# Designing a helical minibinder against aegerolysin

The binder covers a surface of Collimonas aegerolysin made mostly of loops, with a helical stretch alongside. Proline and leucine side chains lie there among acidic and basic ones. The binder has 92 residues and three helices.

Target sequence: MNTTVAASELSADEIQVAYERLQVQGTVSNFTQHPMIIKSSNLSWGKWMQSPVDVPSFSNSRFASQGRDSSPSGTEGTATWQIGNAVITINFGCPLRGSNSQSISCSPAGAFKVSCEGTGGDVNACSFQIKS

Starting binder sequence: DEEIEELLWKVEKISDIVVELHEIIKAIIESSGGKLSKEDKEIIRSIYKILEILYSILEPLLKRLAELTGSSRFTKLTRMAKVSGRIAKRNQ

A model of the two together, with the target as the first chain:
Amino acid sequence: MNTTVAASELSADEIQVAYERLQVQGTVSNFTQHPMIIKSSNLSWGKWMQSPVDVPSFSNSRFASQGRDSSPSGTEGTATWQIGNAVITINFGCPLRGSNSQSISCSPAGAFKVSCEGTGGDVNACSFQIKS
Amino acid sequence: DEEIEELLWKVEKISDIVVELHEIIKAIIESSGGKLSKEDKEIIRSIYKILEILYSILEPLLKRLAELTGSSRFTKLTRMAKVSGRIAKRNQ
């Protein structure tokens, strides 16, 4: 007997359901002439599907995280970038307890204009904007 | 509110154990280089028996959370726990 479930023994429905997990699907949009250089990223819960990366000038990049494998768990985390002489920090979550959340800040305040939005439910589709 | 918090605590603690058990299975497979001994297969099978039990505990907890909160996220997670338990049984 195989010690793992063979793919041919699983229905499409069973495979689909086993992958149902709480997720964050993020987009970071850099509307400035300055590249955003990744400084740090960390998850307090869950695992990365796609880690945050540098965001070139006038570009966007994506990140994604999800609950830990094969468990009914959520995902929460943070990431920071250097942009010019400022630091951008985001927080995001699709937690087991509480509501989906997202936030963005810039230090020093006012160096860049920042905004974000997200969605409720089991996938937080969140988007972050950085402007001059 | 107190009942919801207790259920969430239980789900979180059981989920930590589930994750650790899956990590042990992964470690055994990786350390074997894909050539599992009879003893390794027996250990993995026993871990899947424990996982099946843990998923069977998780499922009603998540269902109760869905009922109490009205949140579709717990309905989704209830279905995941049910299927994951079936997979754990089939891996025995």

All structures and binding outcomes described here come from computation, not measurement. Each candidate modifies the working design, the best one so far, and is compared with it. Target residues are always labelled as such, and all others belong to the binder.

1. Problem: R73, on helix 3, hydrogen-bonds to target N100 and the backbone of target P95 and G121. What does R73D do? Solution: It is predicted to diminish binding greatly, and no reliable binding arrangement emerges. A short, negative aspartate probably cannot replace a long hydrogen-bond donor.

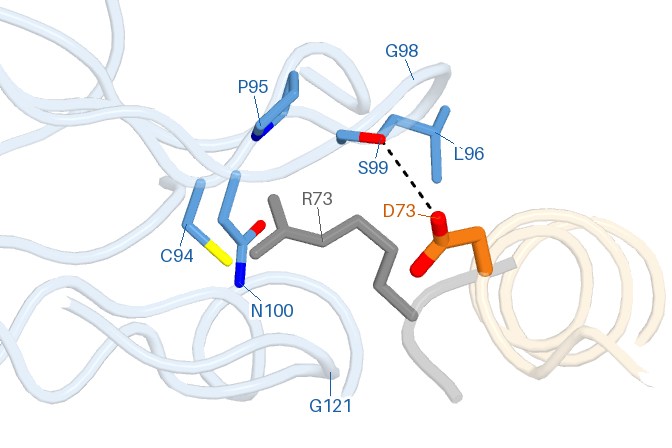
R73D near target P95, N100 and G121, with the old side chain gray, the new one orange and target residues blue. Throughout, dashed lines are the polar contacts of just the one model drawn; the text goes by what most predictions agree on, which may be fewer bonds.

2. Problem: On helix 1, E5 forms a salt bridge with target R97, and V19 rests against target R68. How does E5K+V19L fare? Solution: The pair is predicted to be deleterious, and the binder's placement becomes uncertain. Lysine may repel target R97, though the larger leucine could also contribute.

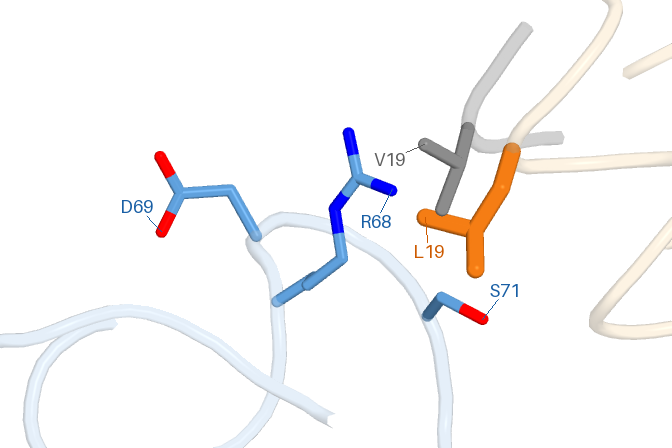
V19L beside target R68, D69 and S71.

3. Problem: E12 on helix 1 touches target L96 and pairs with target R97, while R79 on helix 3 pairs with target E20. What follows from E12I+R79W? Solution: This candidate is predicted to be highly damaging. Its contacts cannot be assigned reliably, but replacing salt-bridging residues with hydrophobic ones is a plausible cause.

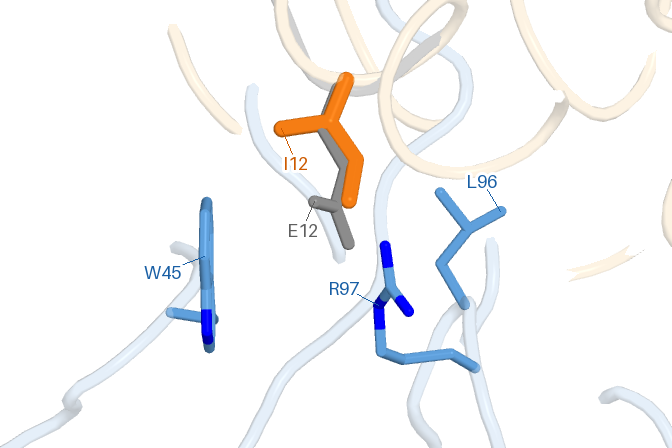
E12I laid onto the earlier pose, with target W45, L96 and R97.

4. Problem: K76 on helix 3 lies against target E20 and forms a salt bridge with target D122. What does K76M do? Solution: It is predicted to boost binding greatly. M76 nestles against target E20, R21, L22 and D122. Elsewhere, I44 reaches target M1, M80 meets target V17, and I87 meets target D13. Despite the nearby acids, flexible nonpolar packing appears to be worth more here than the charge pair. K76M joins the working design.

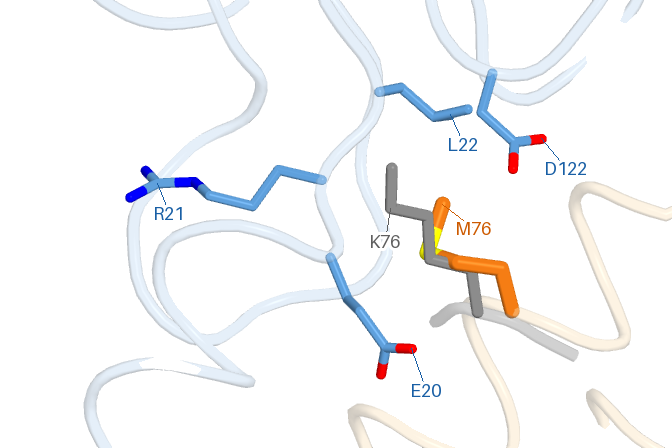
K76M among target E20, R21, L22 and D122.

5. Problem: S72 on helix 3 only grazes target D122, as the terminal Q92 does target M1. How does S72N+Q92R fare? Solution: The combination is predicted to be strongly deleterious, leaving no dependable model of the complex. Such light contacts do not explain so large an effect.

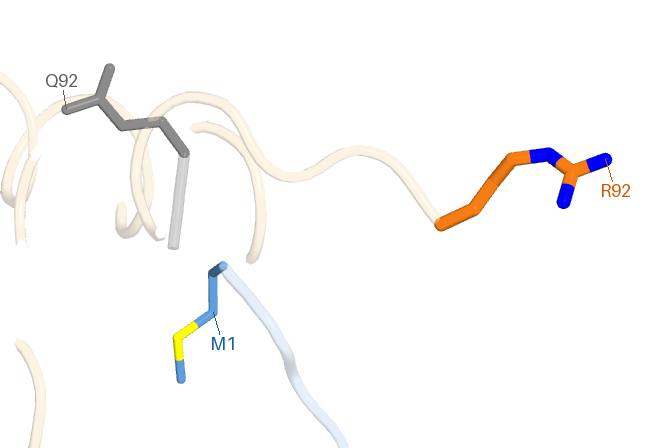
Q92R laid onto the earlier pose, with target M1.

6. Problem: I87 on helix 3 sits against D13 and E14 of the target's helix. What is the effect of I87Y? Solution: The change is predicted to diminish binding sharply, and the binder cannot be placed with confidence. The aromatic ring may be too bulky where these helices meet.

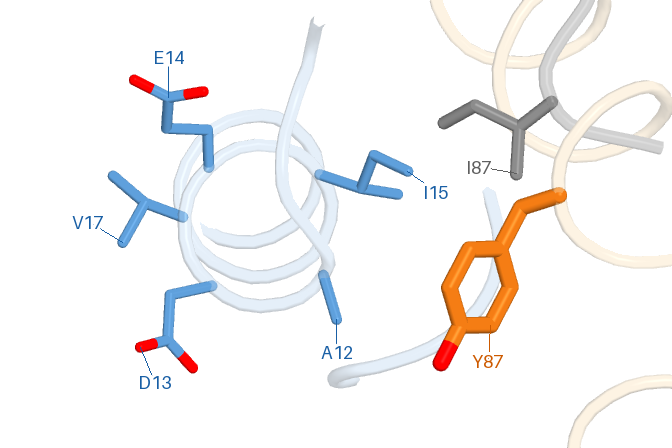
I87Y near target D13, E14 and V17.

7. Problem: On helix 1, D16 forms a salt bridge with target R68, while I29 has no consistent target partner. What follows from D16E+I29V? Solution: Together they are predicted to be very damaging. E16 fails to keep the bridge. R86 gains one to target E14, but L36 and I44 lose contact with the target's N-terminal loop. The acid's length may matter at position 16, although an indirect effect of I29V is also possible.

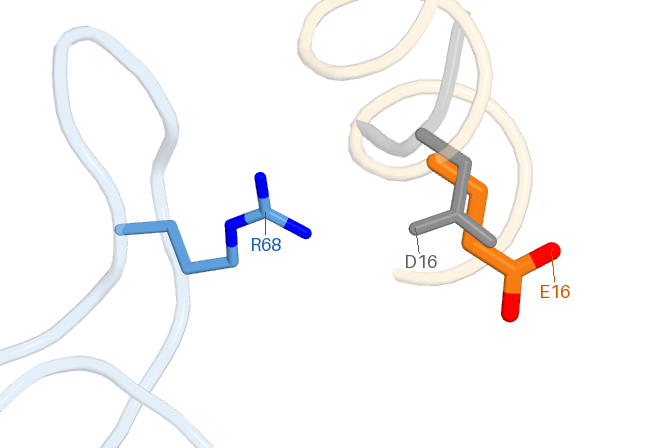
D16E beside target R68.

8. Problem: E5 pairs with target R97. R73 touches target L22 and hydrogen-bonds to target P95, N100, G121 and D122. How does E5D+R73K fare? Solution: It is predicted to be beneficial. D5 keeps the salt bridge. K73 lies along target L22, G121 and D122, donating hydrogen bonds to target N100 and the backbone of target P95 and G98. S72 also gains a hydrogen bond to target D122. The same charges on shorter side chains may fit better, though neither change can be credited alone. Both are carried forward.

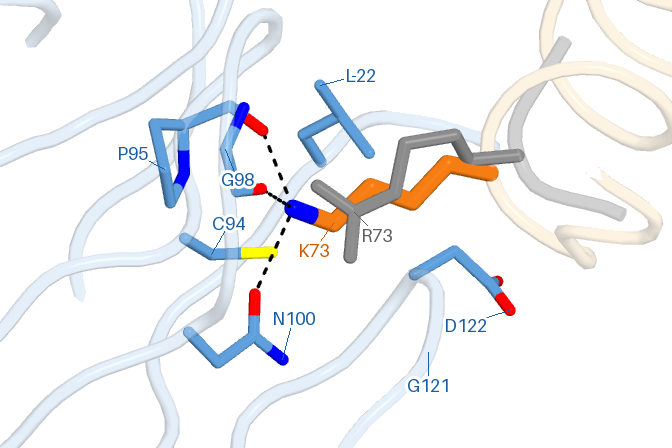
R73K among target L22, P95, G98, N100 and D122.

9. Problem: E12 contacts target L96 and R97, and S72 now hydrogen-bonds to target D122. What does E12W+S72D do? Solution: This pair is predicted to diminish binding severely, with no trustworthy pose. Tryptophan cannot form the salt bridge to target R97, and aspartate may repel target D122. Either could be responsible.

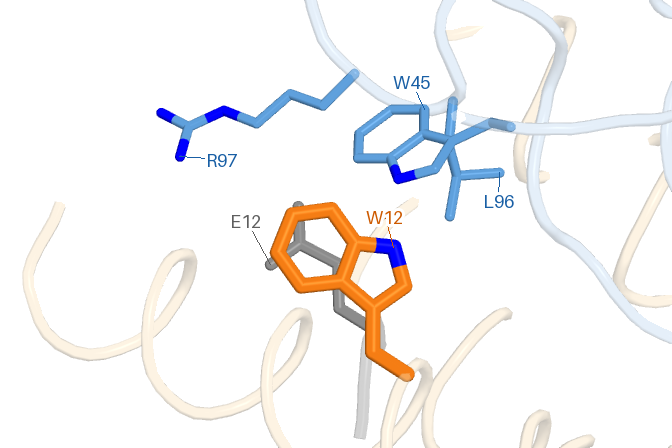
E12W near target W45, L96 and R97.

10. Problem: L8 on helix 1 leans on target L96 and R97, and Y55 on helix 2 hydrogen-bonds to the backbone of target S70. What follows from L8A+Y55H? Solution: The changes are predicted to be highly deleterious, and the interface is left uncertain. Alanine probably gives up packing, while histidine may not reach as far as tyrosine's hydroxyl.

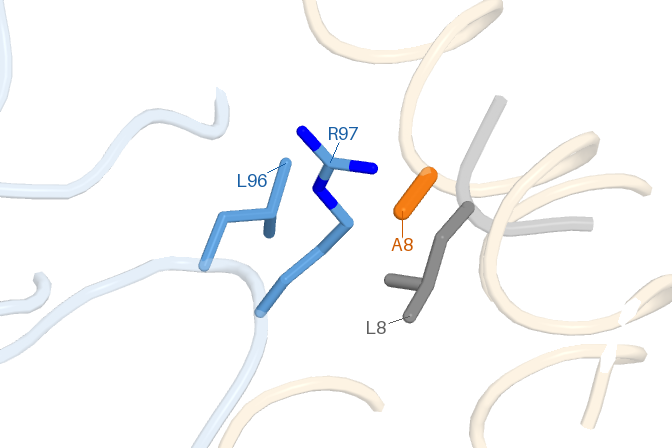
L8A beside target L96 and R97.

11. Problem: D5 and E12 both form salt bridges with target R97. What is the effect of D5R+E12K? Solution: Reversing these charges is predicted to be severely damaging. No credible arrangement emerges, plausibly because both new side chains repel that arginine. Candidate 2 fits the same reading.

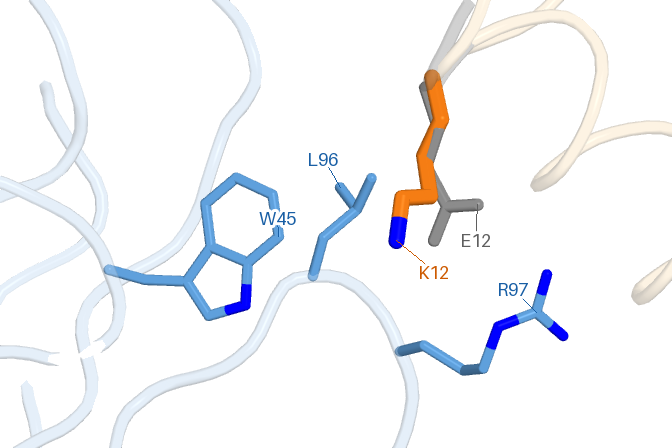
E12K laid onto the earlier pose, with target W45, L96 and R97.

12. Problem: On helix 3, R79 pairs with target E20 and R86 with target D13. How does R79L+R86M fare? Solution: It is predicted to diminish binding. The binder shifts, with L79 against target V17 and M86 against target V5 and L10, and S15 loses its hydrogen bond to the backbone of target P72. The new nonpolar contacts apparently do not repay the lost polar ones.

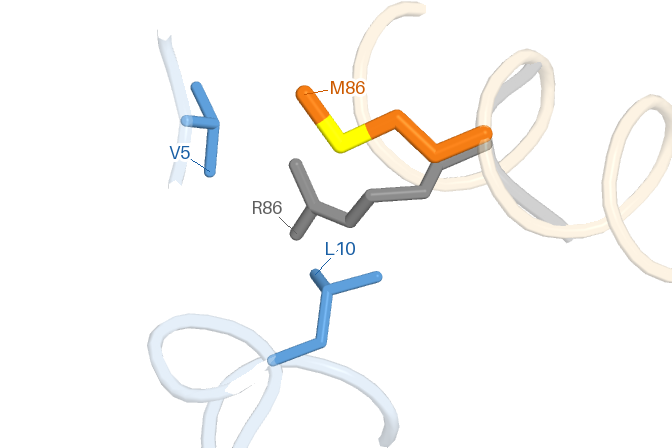
R86M with target V5 and L10, the old binder laid onto the new pose.

13. Problem: W9 on helix 1 just brushes target R97, and A81 on helix 3 makes no lasting target contact. What does W9T+A81V do? Solution: The pair is predicted to be advantageous. T9 hydrogen-bonds to target R97, and V81 reaches target P72. In addition, V11 meets target L96 and H22 meets target S70. The gain could come from the new hydrogen bond, fuller packing around the proline, or both. The working design takes up both changes.

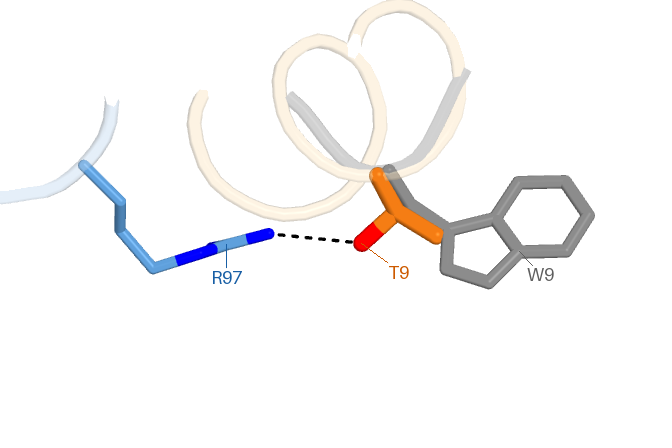
W9T beside target R97.

14. Problem: L58 on helix 2 touches target P72, while M80 on helix 3 spreads across target V17, E20, S70, S71 and P72. What follows from L58Y+M80N? Solution: This candidate is predicted to be strongly deleterious. Y58 still touches the proline, but N80 instead hydrogen-bonds to the backbone of target V17, A18 and E20, and V11 and S15 lose some packing. Those bonds may be a poor substitute for methionine's nonpolar surface, though tyrosine's bulk could share the blame.

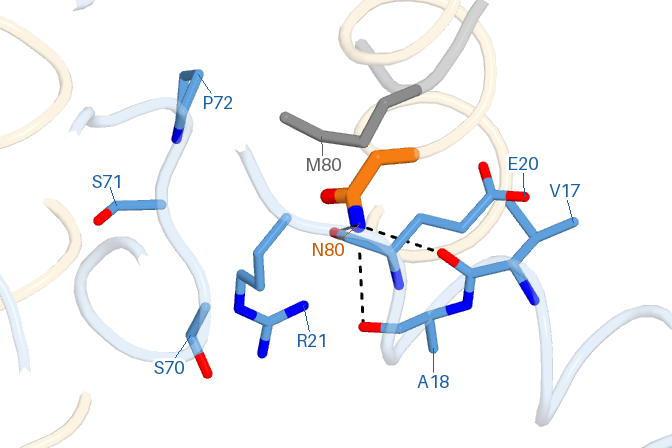
M80N among target V17, A18, E20 and P72.

15. Problem: V11 on helix 1 rests on target P72 and L96, while I29 lacks a stable target contact. How does V11K+I29V fare? Solution: It is predicted to diminish binding greatly, and the binder's position becomes unclear. A charge in this hydrophobic patch is the likely cause, but I29V is never tested alone.

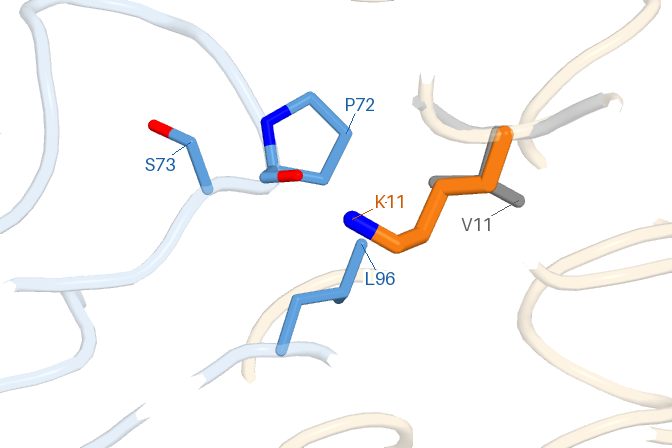
V11K laid onto the earlier pose, with target P72, S73 and L96.

16. Problem: R90, near the end of helix 3, forms a salt bridge with target D13. What does R90L do? Solution: The change is predicted to be about neutral. L90 lies against target E9 and L10, and R86 gains a bridge to target E14, which may offset the lost pairing. The working design keeps R90.

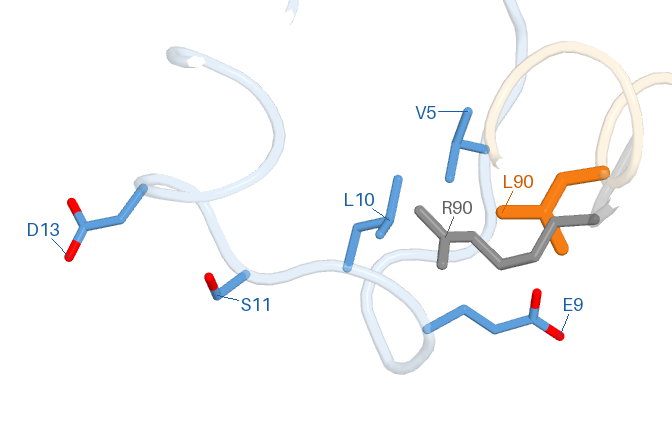
R90L near target E9, L10 and D13.

The best design overall is candidate 13, which carries E5D+W9T+R73K+K76M+A81V and is predicted to bind far better than the start.

Final binder sequence: DEEIDELLTKVEKISDIVVELHEIIKAIIESSGGKLSKEDKEIIRSIYKILEILYSILEPLLKRLAELTGSSKFTMLTRMVKVSGRIAKRNQ

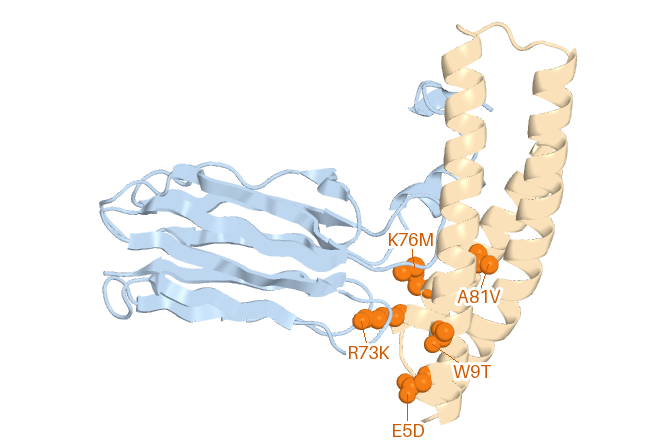
The final complex, with the target pale blue, the binder pale orange and side chains that differ from the start as orange spheres.

The predictions favor a nonpolar center, with L8, V11, L58, L62, F74, L77, M80 and V81 covering the patch around target P72 and L96. Methionine at 76, beside target L22, is the one gain traced to a single change. Around this center, they favor acids at 5 and 12 and threonine at 9 facing target R97, aspartate at 16 facing target R68, and hydrogen-bond donors at Y55 and S72. Position 73 appears to need a long, positive donor, and arginines at 79 and 86 suit target E20 and D13. Position 90 accepts arginine or leucine.

The predictions disfavor aspartate at 73 and tyrosine at 87. Less certainly, because the evidence comes from paired changes, they also argue against positive charges facing target R97, against removing the acid at 12, and against charged, polar or undersized replacements in the nonpolar center.